# An antibody against a pyocin knob domain

The binder covers a surface made mostly of loops, with polar side chains and exposed backbone among hydrophobic patches. That surface belongs to a pyocin knob domain-containing protein from Phocaeicola plebeius.

Target sequence: MGGLLGINPSWLRWKGVLEIEVDVNTIIEPGIYQILSSHTGNNKPPIFGLLEVYGDEKGANITVQRVTSFTTNTSVQRVKSSANNWTQWE

Starting antibody Fv: VH: EVQLVQSGPEVKKPGASIKVSCRASGYNFIGYGITWVRQAPGQGLEWMGWILIFERYTNSAQKFQGRVTMTTDTSTSTAYMEVRSLRSDDTAVYYCARDQDEFSGQPSAGYWGQGTLVTVSS VL: DIVMTQSPLSLPVTLGQPASISCRSSRGLVNSNGNSYLNWFQQRPGQSPRRLIHNASNRDSGVPDRFSGSGSRTDFTLKISRVEAEDVGVYYCMQTFKSLPTFGQGTKVEIK

Predicted complex (target, then binder):
Amino acid sequence: MGGLLGINPSWLRWKGVLEIEVDVNTIIEPGIYQILSSHTGNNKPPIFGLLEVYGDEKGANITVQRVTSFTTNTSVQRVKSSANNWTQWE
Amino acid sequence: EVQLVQSGPEVKKPGASIKVSCRASGYNFIGYGITWVRQAPGQGLEWMGWILIFERYTNSAQKFQGRVTMTTDTSTSTAYMEVRSLRSDDTAVYYCARDQDEFSGQPSAGYWGQGTLVTVSS
Amino acid sequence: DIVMTQSPLSLPVTLGQPASISCRSSRGLVNSNGNSYLNWFQQRPGQSPRRLIHNASNRDSGVPDRFSGSGSRTDFTLKISRVEAEDVGVYYCMQTFKSLPTFGQGTKVEIK
Repeated sequence: MGGLLGINPSWLRWKGVLEIEVDVNTIIEPGIYQILSSHTGNNKPPIFGLLEVYGDEKGANITVQRVTSFTTNTSVQRVKSSANNWTQWE
Repeated sequence: EVQLVQSGPEVKKPGASIKVSCRASGYNFIGYGITWVRQAPGQGLEWMGWILIFERYTNSAQKFQGRVTMTTDTSTSTAYMEVRSLRSDDTAVYYCARDQDEFSGQPSAGYWGQGTLVTVSS
Repeated sequence: DIVMTQSPLSLPVTLGQPASISCRSSRGLVNSNGNSYLNWFQQRPGQSPRRLIHNASNRDSGVPDRFSGSGSRTDFTLKISRVEAEDVGVYYCMQTFKSLPTFGQGTKVEIK
């Protein structure tokens, strides 16, 4: 089924499991990642599971990060609304 | 109470394989990772690998990546580690350990099995 | 890989006296939230290892208060304030900051 609301399929690309020491602020390329319970890097979310990254193709202006827990029915998200300015995980 | 009970000691010849079992009880098996550590006679502890069962993630030390396989059987709450192509320097006590107590996914090895002595000799 | 270096490797001590074991990592083990990814283990002769300290300074349940951990970034210390006969064994530090955990070489504590 083609792009019903103009959604770009590249936003659903699997990007892999994050290395545990990576600063999560640096994950701005749109796609789907896994963040492990053992993550040690800066700015890590309070839960672990599936990390979805949305934004413009350049990643320069707006980035949304959403983490959905593998173990509970919970999620958290945050937004980069300008360069290097992230909201809190919630 | 949390328990990890390992299979008994084994003697193997070089070139053979060994599969060590680690049966867990007293907790939700899939909610925690299992770490494998070995200790050669008179030597220190050497981390071998780690399996996060729920997260479906495994990692092992580069020196073992090609001849070590870690698996689980969730129906029996048992973890397995197989070491193939055994050499004499694989003689060691092999331990399983459970991670991720209240420390949220750190592989900190809070609970340990009793160890399994594997002797490789010709 | 993160290299963990312990000193001393052998530590003869007198009963009732303090003991101190150093562990140094090849990189920092503390993240921006202040978590220290450093653990201490004790292995008595003929026994499995037992975790004593997690998060660099937090004593595990059931560990006597004569054991304490301290340190930051790359330099960590395990102290025994007054050594008892049951404290004989080998002590290891271990980092969990990177996905390949690594142990120090071990420090053998014995009564002289």

Structures and binding effects alike are computed, not measured, and may be mistaken. Binder residues are labelled heavy or light and numbered sequentially along each chain, not by an antibody scheme. Each trial is compared with the parent sequence, the best design so far.

## Around target Thr40 and Ser37

Q: Does replacing light serine 32 with histidine, light tyrosine 37 with isoleucine and light phenylalanine 97 with tyrosine compromise recognition of the target?

A: Yes, predicted recognition is compromised. In the parent, light Ser32 holds target Asn42, light Tyr37 rests on target Thr40 and hydrogen-bonds to Lys44, and light Phe97 lies against target Glu21 and Thr40. Isoleucine cannot make that hydrogen bond, but the variant has no reliable placement, and the replacements cannot be judged separately.

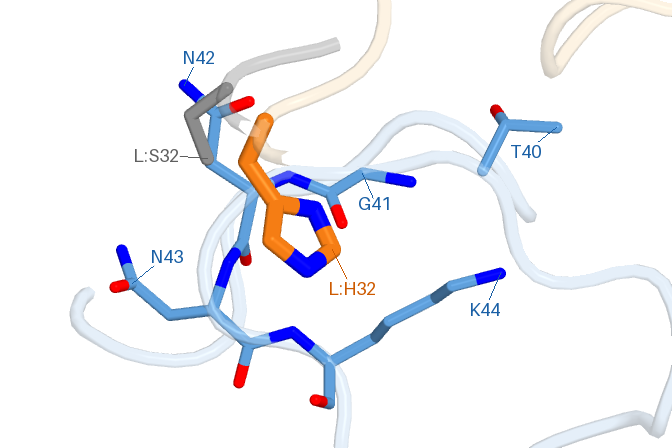
Light serine 32 to histidine beside target Asn42 and Asn43, with the old side chain gray, the new one orange and target residues blue. Dashes in these pictures mark polar contacts in a single prediction; some don't hold up in repeat predictions, and the text doesn't count them.

Q: Is heavy glycine 105 to glutamine, with light phenylalanine 97 to serine, harmful or helpful?

A: Very harmful, according to the prediction. Heavy Gly105 only grazes target Ser37 and Ser38, where glutamine might crowd, while serine removes the ring covering target Glu21 and Thr40. Either could explain why no convincing complex emerges.

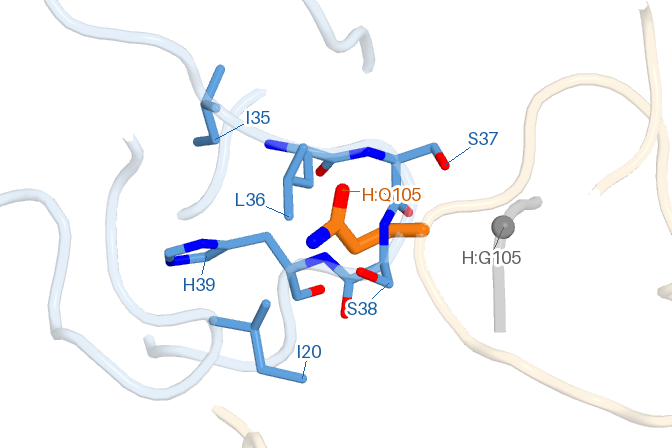
Heavy glycine 105 to glutamine near target Ser37 and Ser38.

Q: Does heavy glutamate 55 to leucine raise, lower or preserve binding?

A: It lowers predicted binding sharply. Heavy Glu55 leans on target Leu36 and Phe48, hydrogen-bonds to Ser37 and its backbone, and reaches Gln34 through its own backbone. The variant's placement is uncertain. Leucine might suit the hydrophobic neighbors, but its side chain cannot hydrogen-bond, which probably matters more.

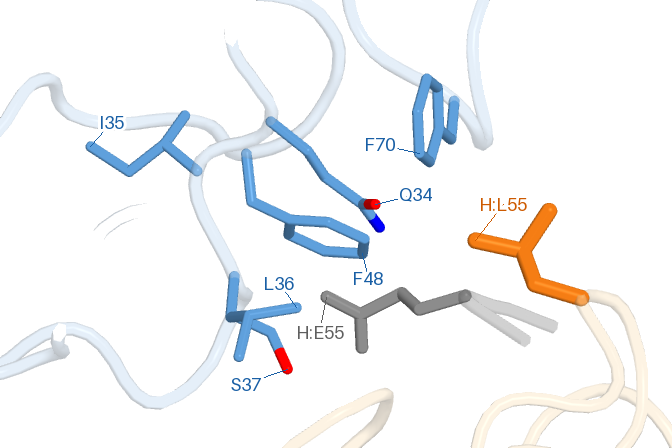
Heavy glutamate 55 to leucine among target Leu36, Ser37 and Phe48.

## Light CDR3 and the neighboring loops

Q: What does light leucine 100 to proline do to binding?

A: It enhances predicted binding, and this variant becomes the parent sequence. Neither residue touches the target steadily, and light Ser99 loosens against target Ile20, so contacts do not explain the gain. Proline may stiffen the loop.

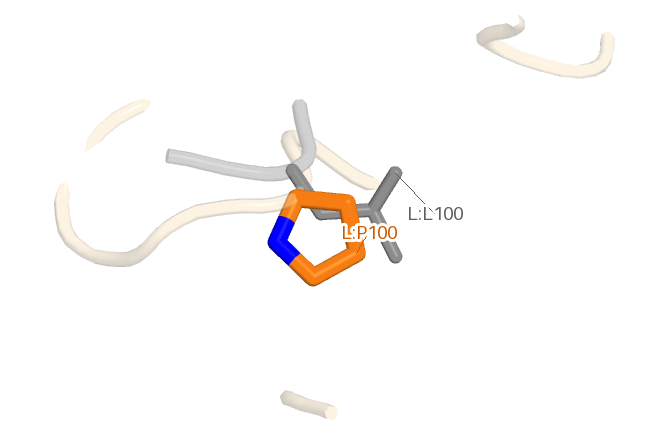
Light leucine 100 to proline, with no target residue near enough to draw.

Q: True or false: heavy leucine 52 to phenylalanine, light asparagine 31 to leucine and light threonine 96 to isoleucine together make a weaker binder?

A: True, it is predicted to be much weaker. In the parent, heavy Leu52 sits on target Leu36, light Asn31 hydrogen-bonds to the backbone of target Thr40, and light Thr96 brushes target Ile20 and Thr40. With no trustworthy structure for the variant, added bulk and the missing amide are both suspects.

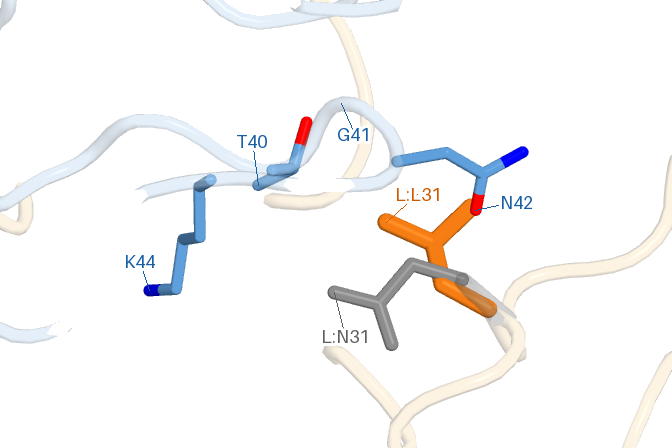
Light asparagine 31 to leucine beside target Thr40 and Gly41.

Q: Compared with the parent sequence, does the version with heavy leucine 52 to arginine, heavy glutamate 55 to proline and light serine 99 to alanine bind better?

A: No, predicted binding declines. Heavy Arg52 trades target Leu36 for Phe48. Heavy Pro55 keeps the backbone bond to target Gln34 and meets Phe70, but gives up the bonds to Ser37, a plausible cost. Light Ala99, like serine, hardly reaches target Ile20. Packing on target Ser38, Thr71 and Asn42 also slips.

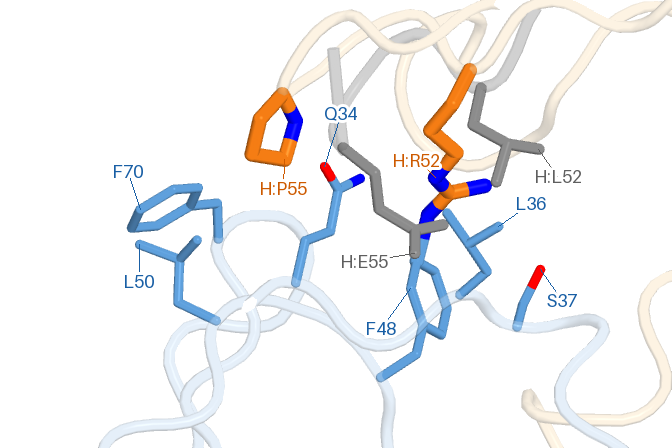
Heavy glutamate 55 to proline and heavy leucine 52 to arginine near target Leu36, Ser37 and Phe48.

Q: Does replacing light asparagine 31 with serine, light asparagine 33 with phenylalanine and light phenylalanine 97 with leucine compromise recognition?

A: Yes, severely in the prediction. Light Asn33 only skims target Lys44, but light Asn31 and Phe97 both engage target Thr40. Serine may be too short and leucine a poor substitute for the ring, though no dependable complex is available to show it.

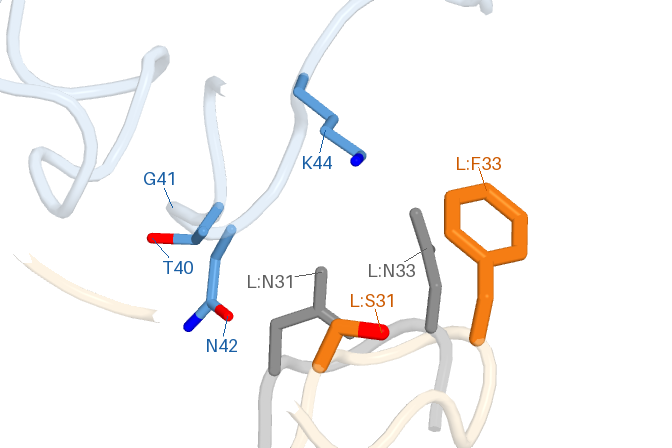
Light asparagine 33 to phenylalanine and light asparagine 31 to serine near target Thr40 and Lys44.

## Heavy CDR2 and target Ser37

Q: Is heavy glutamate 55 to aspartate harmful or helpful?

A: Neither, by the prediction, so the parent sequence stays. The shorter acid retains the bonds to target Gln34 and Ser37 but no longer reaches Phe48. Elsewhere, heavy Phe54 leaves target Phe70, and light Arg27 gains a salt bridge to target Glu21. Set beside leucine, this suggests that the carboxylate matters more than side-chain length.

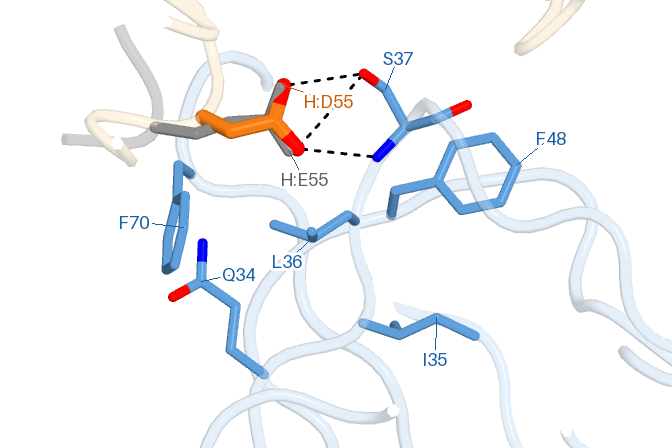
Heavy glutamate 55 to aspartate beside target Gln34, Ser37 and Phe48.

Q: Do heavy glutamate 55 to glycine, heavy glutamate 102 to glutamine and light tyrosine 37 to glutamate raise, lower or preserve binding?

A: They lower predicted binding greatly, leaving no credible placement. Glycine removes the acid facing target Ser37, glutamine neutralizes a residue lying on target Phe48, and glutamate removes the ring over target Thr40. The loss fits the earlier results at heavy 55, but cannot be assigned to it alone.

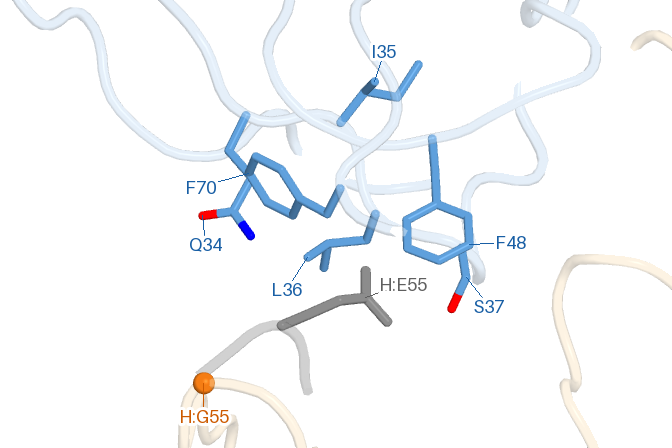
Heavy glutamate 55 to glycine near target Leu36, Ser37 and Phe48.

## Target Asn42 to Lys44, Phe70 and Thr71

Q: What do heavy phenylalanine 103 to asparagine, heavy glutamine 106 to glycine and light serine 32 to asparagine do to binding?

A: They enhance predicted binding and all enter the parent sequence. Neither heavy position makes lasting contact before or after. Light Asn32 stays on target Asn42 and adds hydrogen bonds to Asn43 and its backbone. The amide's longer reach is a likely contributor, although it is not tested alone.

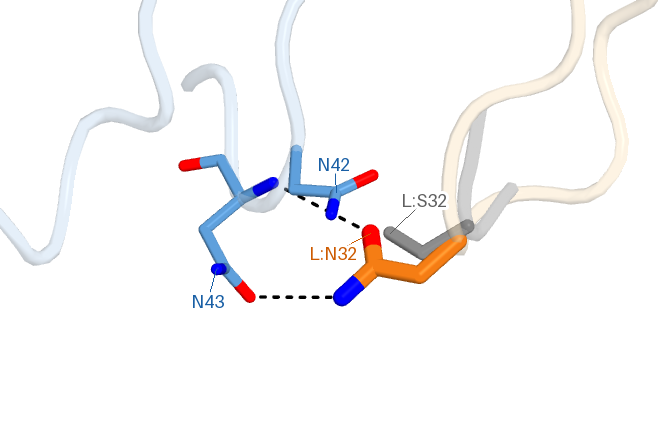
Light serine 32 to asparagine beside target Asn42 and Asn43.

Q: True or false: heavy phenylalanine 54 to leucine, with light asparagine 33 to leucine, makes a weaker binder?

A: False, it is predicted to be stronger, and both replacements are kept. Heavy Leu54 retains target Thr71 but not Phe70. Light Leu33 settles against target Lys44, which asparagine scarcely touched; lysine's long hydrocarbon stem can suit a nonpolar partner. The gain comes despite light Lys98 losing its salt bridge to target Glu21.

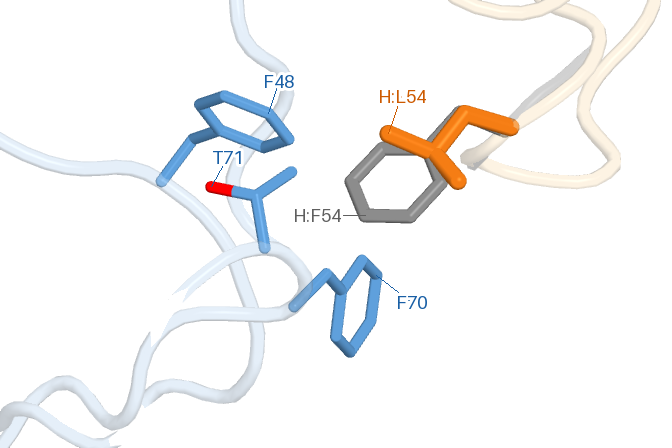
Heavy phenylalanine 54 to leucine near target Phe70 and Thr71.

Q: Does the version with heavy asparagine 103 to phenylalanine bind better than the parent sequence?

A: No, predicted binding is on a par, and asparagine stays. In the current parent, heavy Asn103 lies against target Phe48. The ring adds Thr71 without evident benefit, suggesting that the earlier gain owed little to this position.

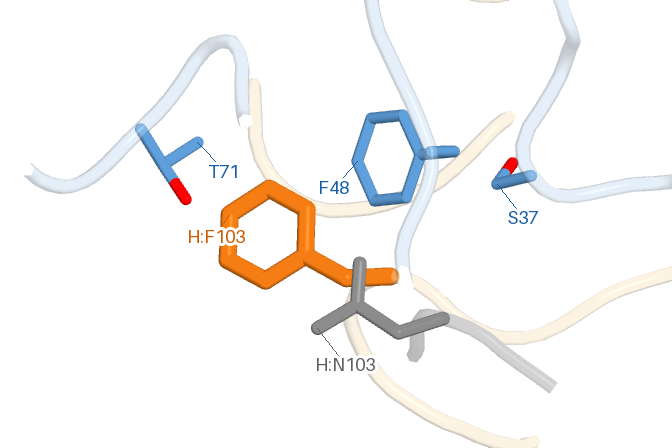
Heavy asparagine 103 to phenylalanine near target Phe48 and Thr71.

Q: Does replacing heavy tyrosine 32 with histidine, heavy leucine 54 with isoleucine and light serine 99 with leucine compromise recognition?

A: No, predicted recognition improves, making this the parent sequence. Heavy 32 has no steady contact either way. Heavy Ile54 covers target Phe70 as well as Thr71, and light Leu99 gives target Ile20 a hydrophobic partner that serine could not. Heavy Gly106 also forms a backbone-to-backbone bond with target Ser38, and the salt bridge from light Lys98 returns. Better packing may help, but the credit cannot be divided.

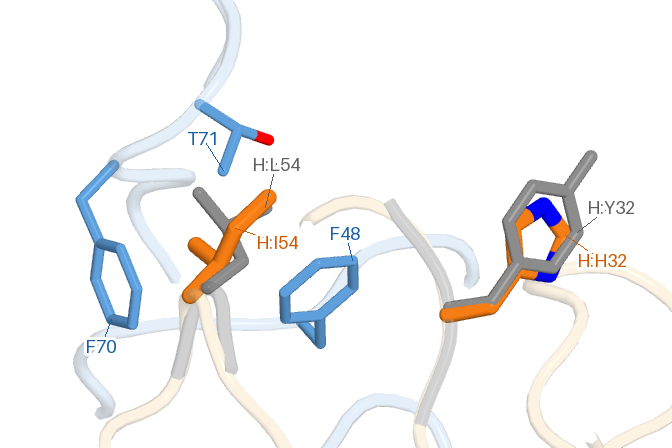
Heavy leucine 54 to isoleucine and heavy tyrosine 32 to histidine, with target Phe48, Phe70 and Thr71.

Q: Is the combination of heavy leucine 52 to phenylalanine, heavy isoleucine 54 to phenylalanine and light asparagine 32 to threonine harmful or helpful?

A: Very harmful, the prediction suggests. Heavy Phe52 leaves target Leu36 and only grazes Ser37, while heavy Phe54 adds target Phe48. Light Thr32 holds target Asn42 but misses Asn43. Heavy Gly106 and light Leu33 lose their contacts too. Since earlier parents carried heavy Phe54, suspicion falls more on the other replacements, or on the rings crowding each other.

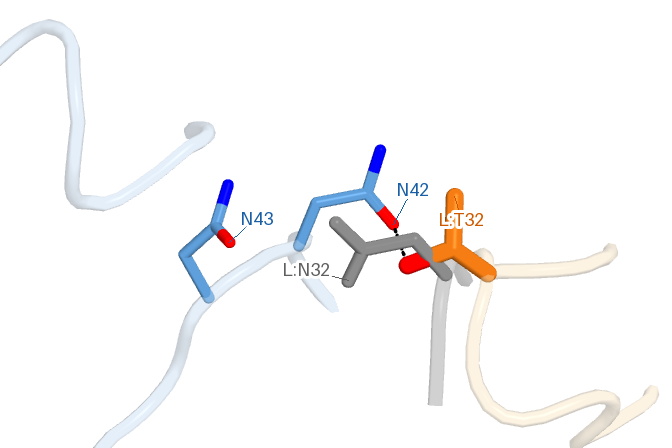
Light asparagine 32 to threonine beside target Asn42 and Asn43.

## Light CDR1

Q: Does light asparagine 31 to glutamine raise, lower or preserve binding?

A: It lowers predicted binding markedly. Glutamine loses the bond to the backbone of target Thr40 and merely brushes Thr40, Gly41 and Asn42. The binder shifts, pulling light Asn32 off target Asn43 and light Leu33 off target Lys44. The amide is only one carbon farther out, so exact reach appears essential, consistent with the leucine and serine variants.

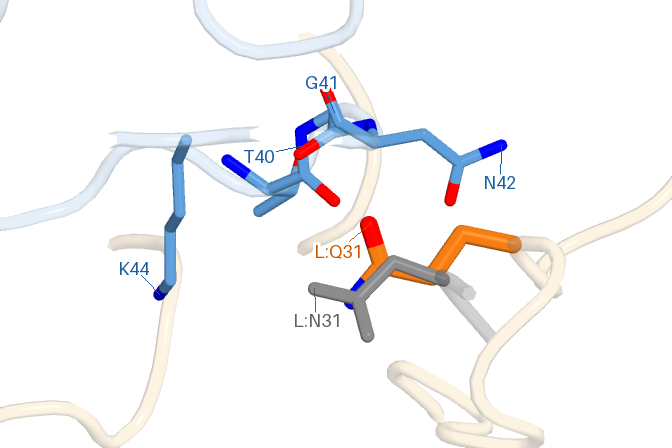
Light asparagine 31 to glutamine beside target Thr40, Gly41 and Asn42.

Q: What does light asparagine 35 to aspartate do to binding?

A: It impairs predicted binding badly. Light Asn35 makes only glancing contact with target Lys44, and although an acid might seem to suit lysine, the variant cannot be placed with confidence. That contact does not explain the loss; the amide may help shape the loop.

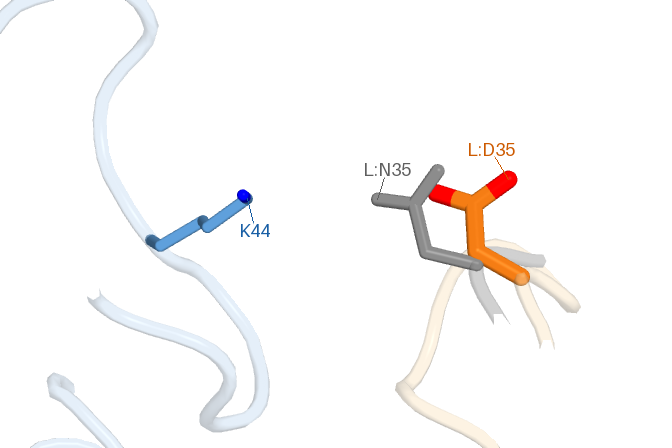
Light asparagine 35 to aspartate near target Lys44.

## The whole interface

The best design carries heavy His32, Ile54, Asn103 and Gly106, with light Asn32, Leu33, Leu99 and Pro100. It is predicted to bind far better than the start, with a confidently modelled interface.

Final sequence: VH: EVQLVQSGPEVKKPGASIKVSCRASGYNFIGHGITWVRQAPGQGLEWMGWILIIERYTNSAQKFQGRVTMTTDTSTSTAYMEVRSLRSDDTAVYYCARDQDENSGGPSAGYWGQGTLVTVSS VL: DIVMTQSPLSLPVTLGQPASISCRSSRGLVNNLGNSYLNWFQQRPGQSPRRLIHNASNRDSGVPDRFSGSGSRTDFTLKISRVEAEDVGVYYCMQTFKLPPTFGQGTKVEIK

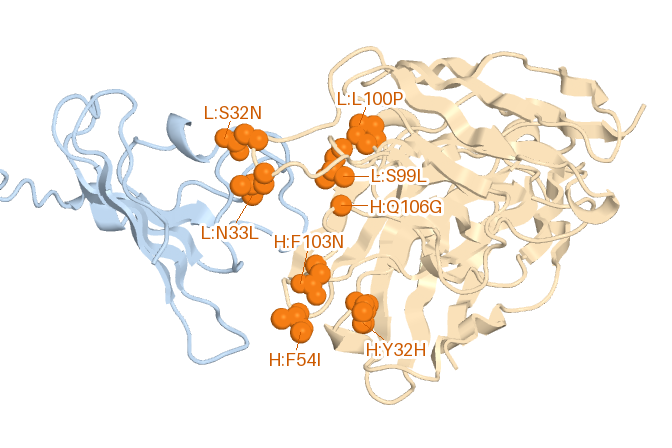
The final complex, with the target pale blue, the binder pale orange and side chains that differ from the start as orange spheres.

The predictions favor precise polar anchors: glutamate or aspartate at heavy 55 for target Ser37, and asparagine at light 31 for the backbone of target Thr40. They also favor keeping light Asn35.

With less certainty, because these positions changed only in groups, they favor asparagine at light 32 for target Asn42 and Asn43, and light Tyr37 and Phe97 around target Thr40. The same caution applies to the aliphatic contacts: heavy Leu52 on target Leu36, heavy Ile54 on target Phe70 and Thr71, light Leu33 on target Lys44, and light Leu99 on target Ile20. Proline at light 100 appears to help indirectly.

The predictions argue against removing the acid at heavy 55, lengthening light 31, putting aspartate at light 35 and, more tentatively, enlarging heavy 52.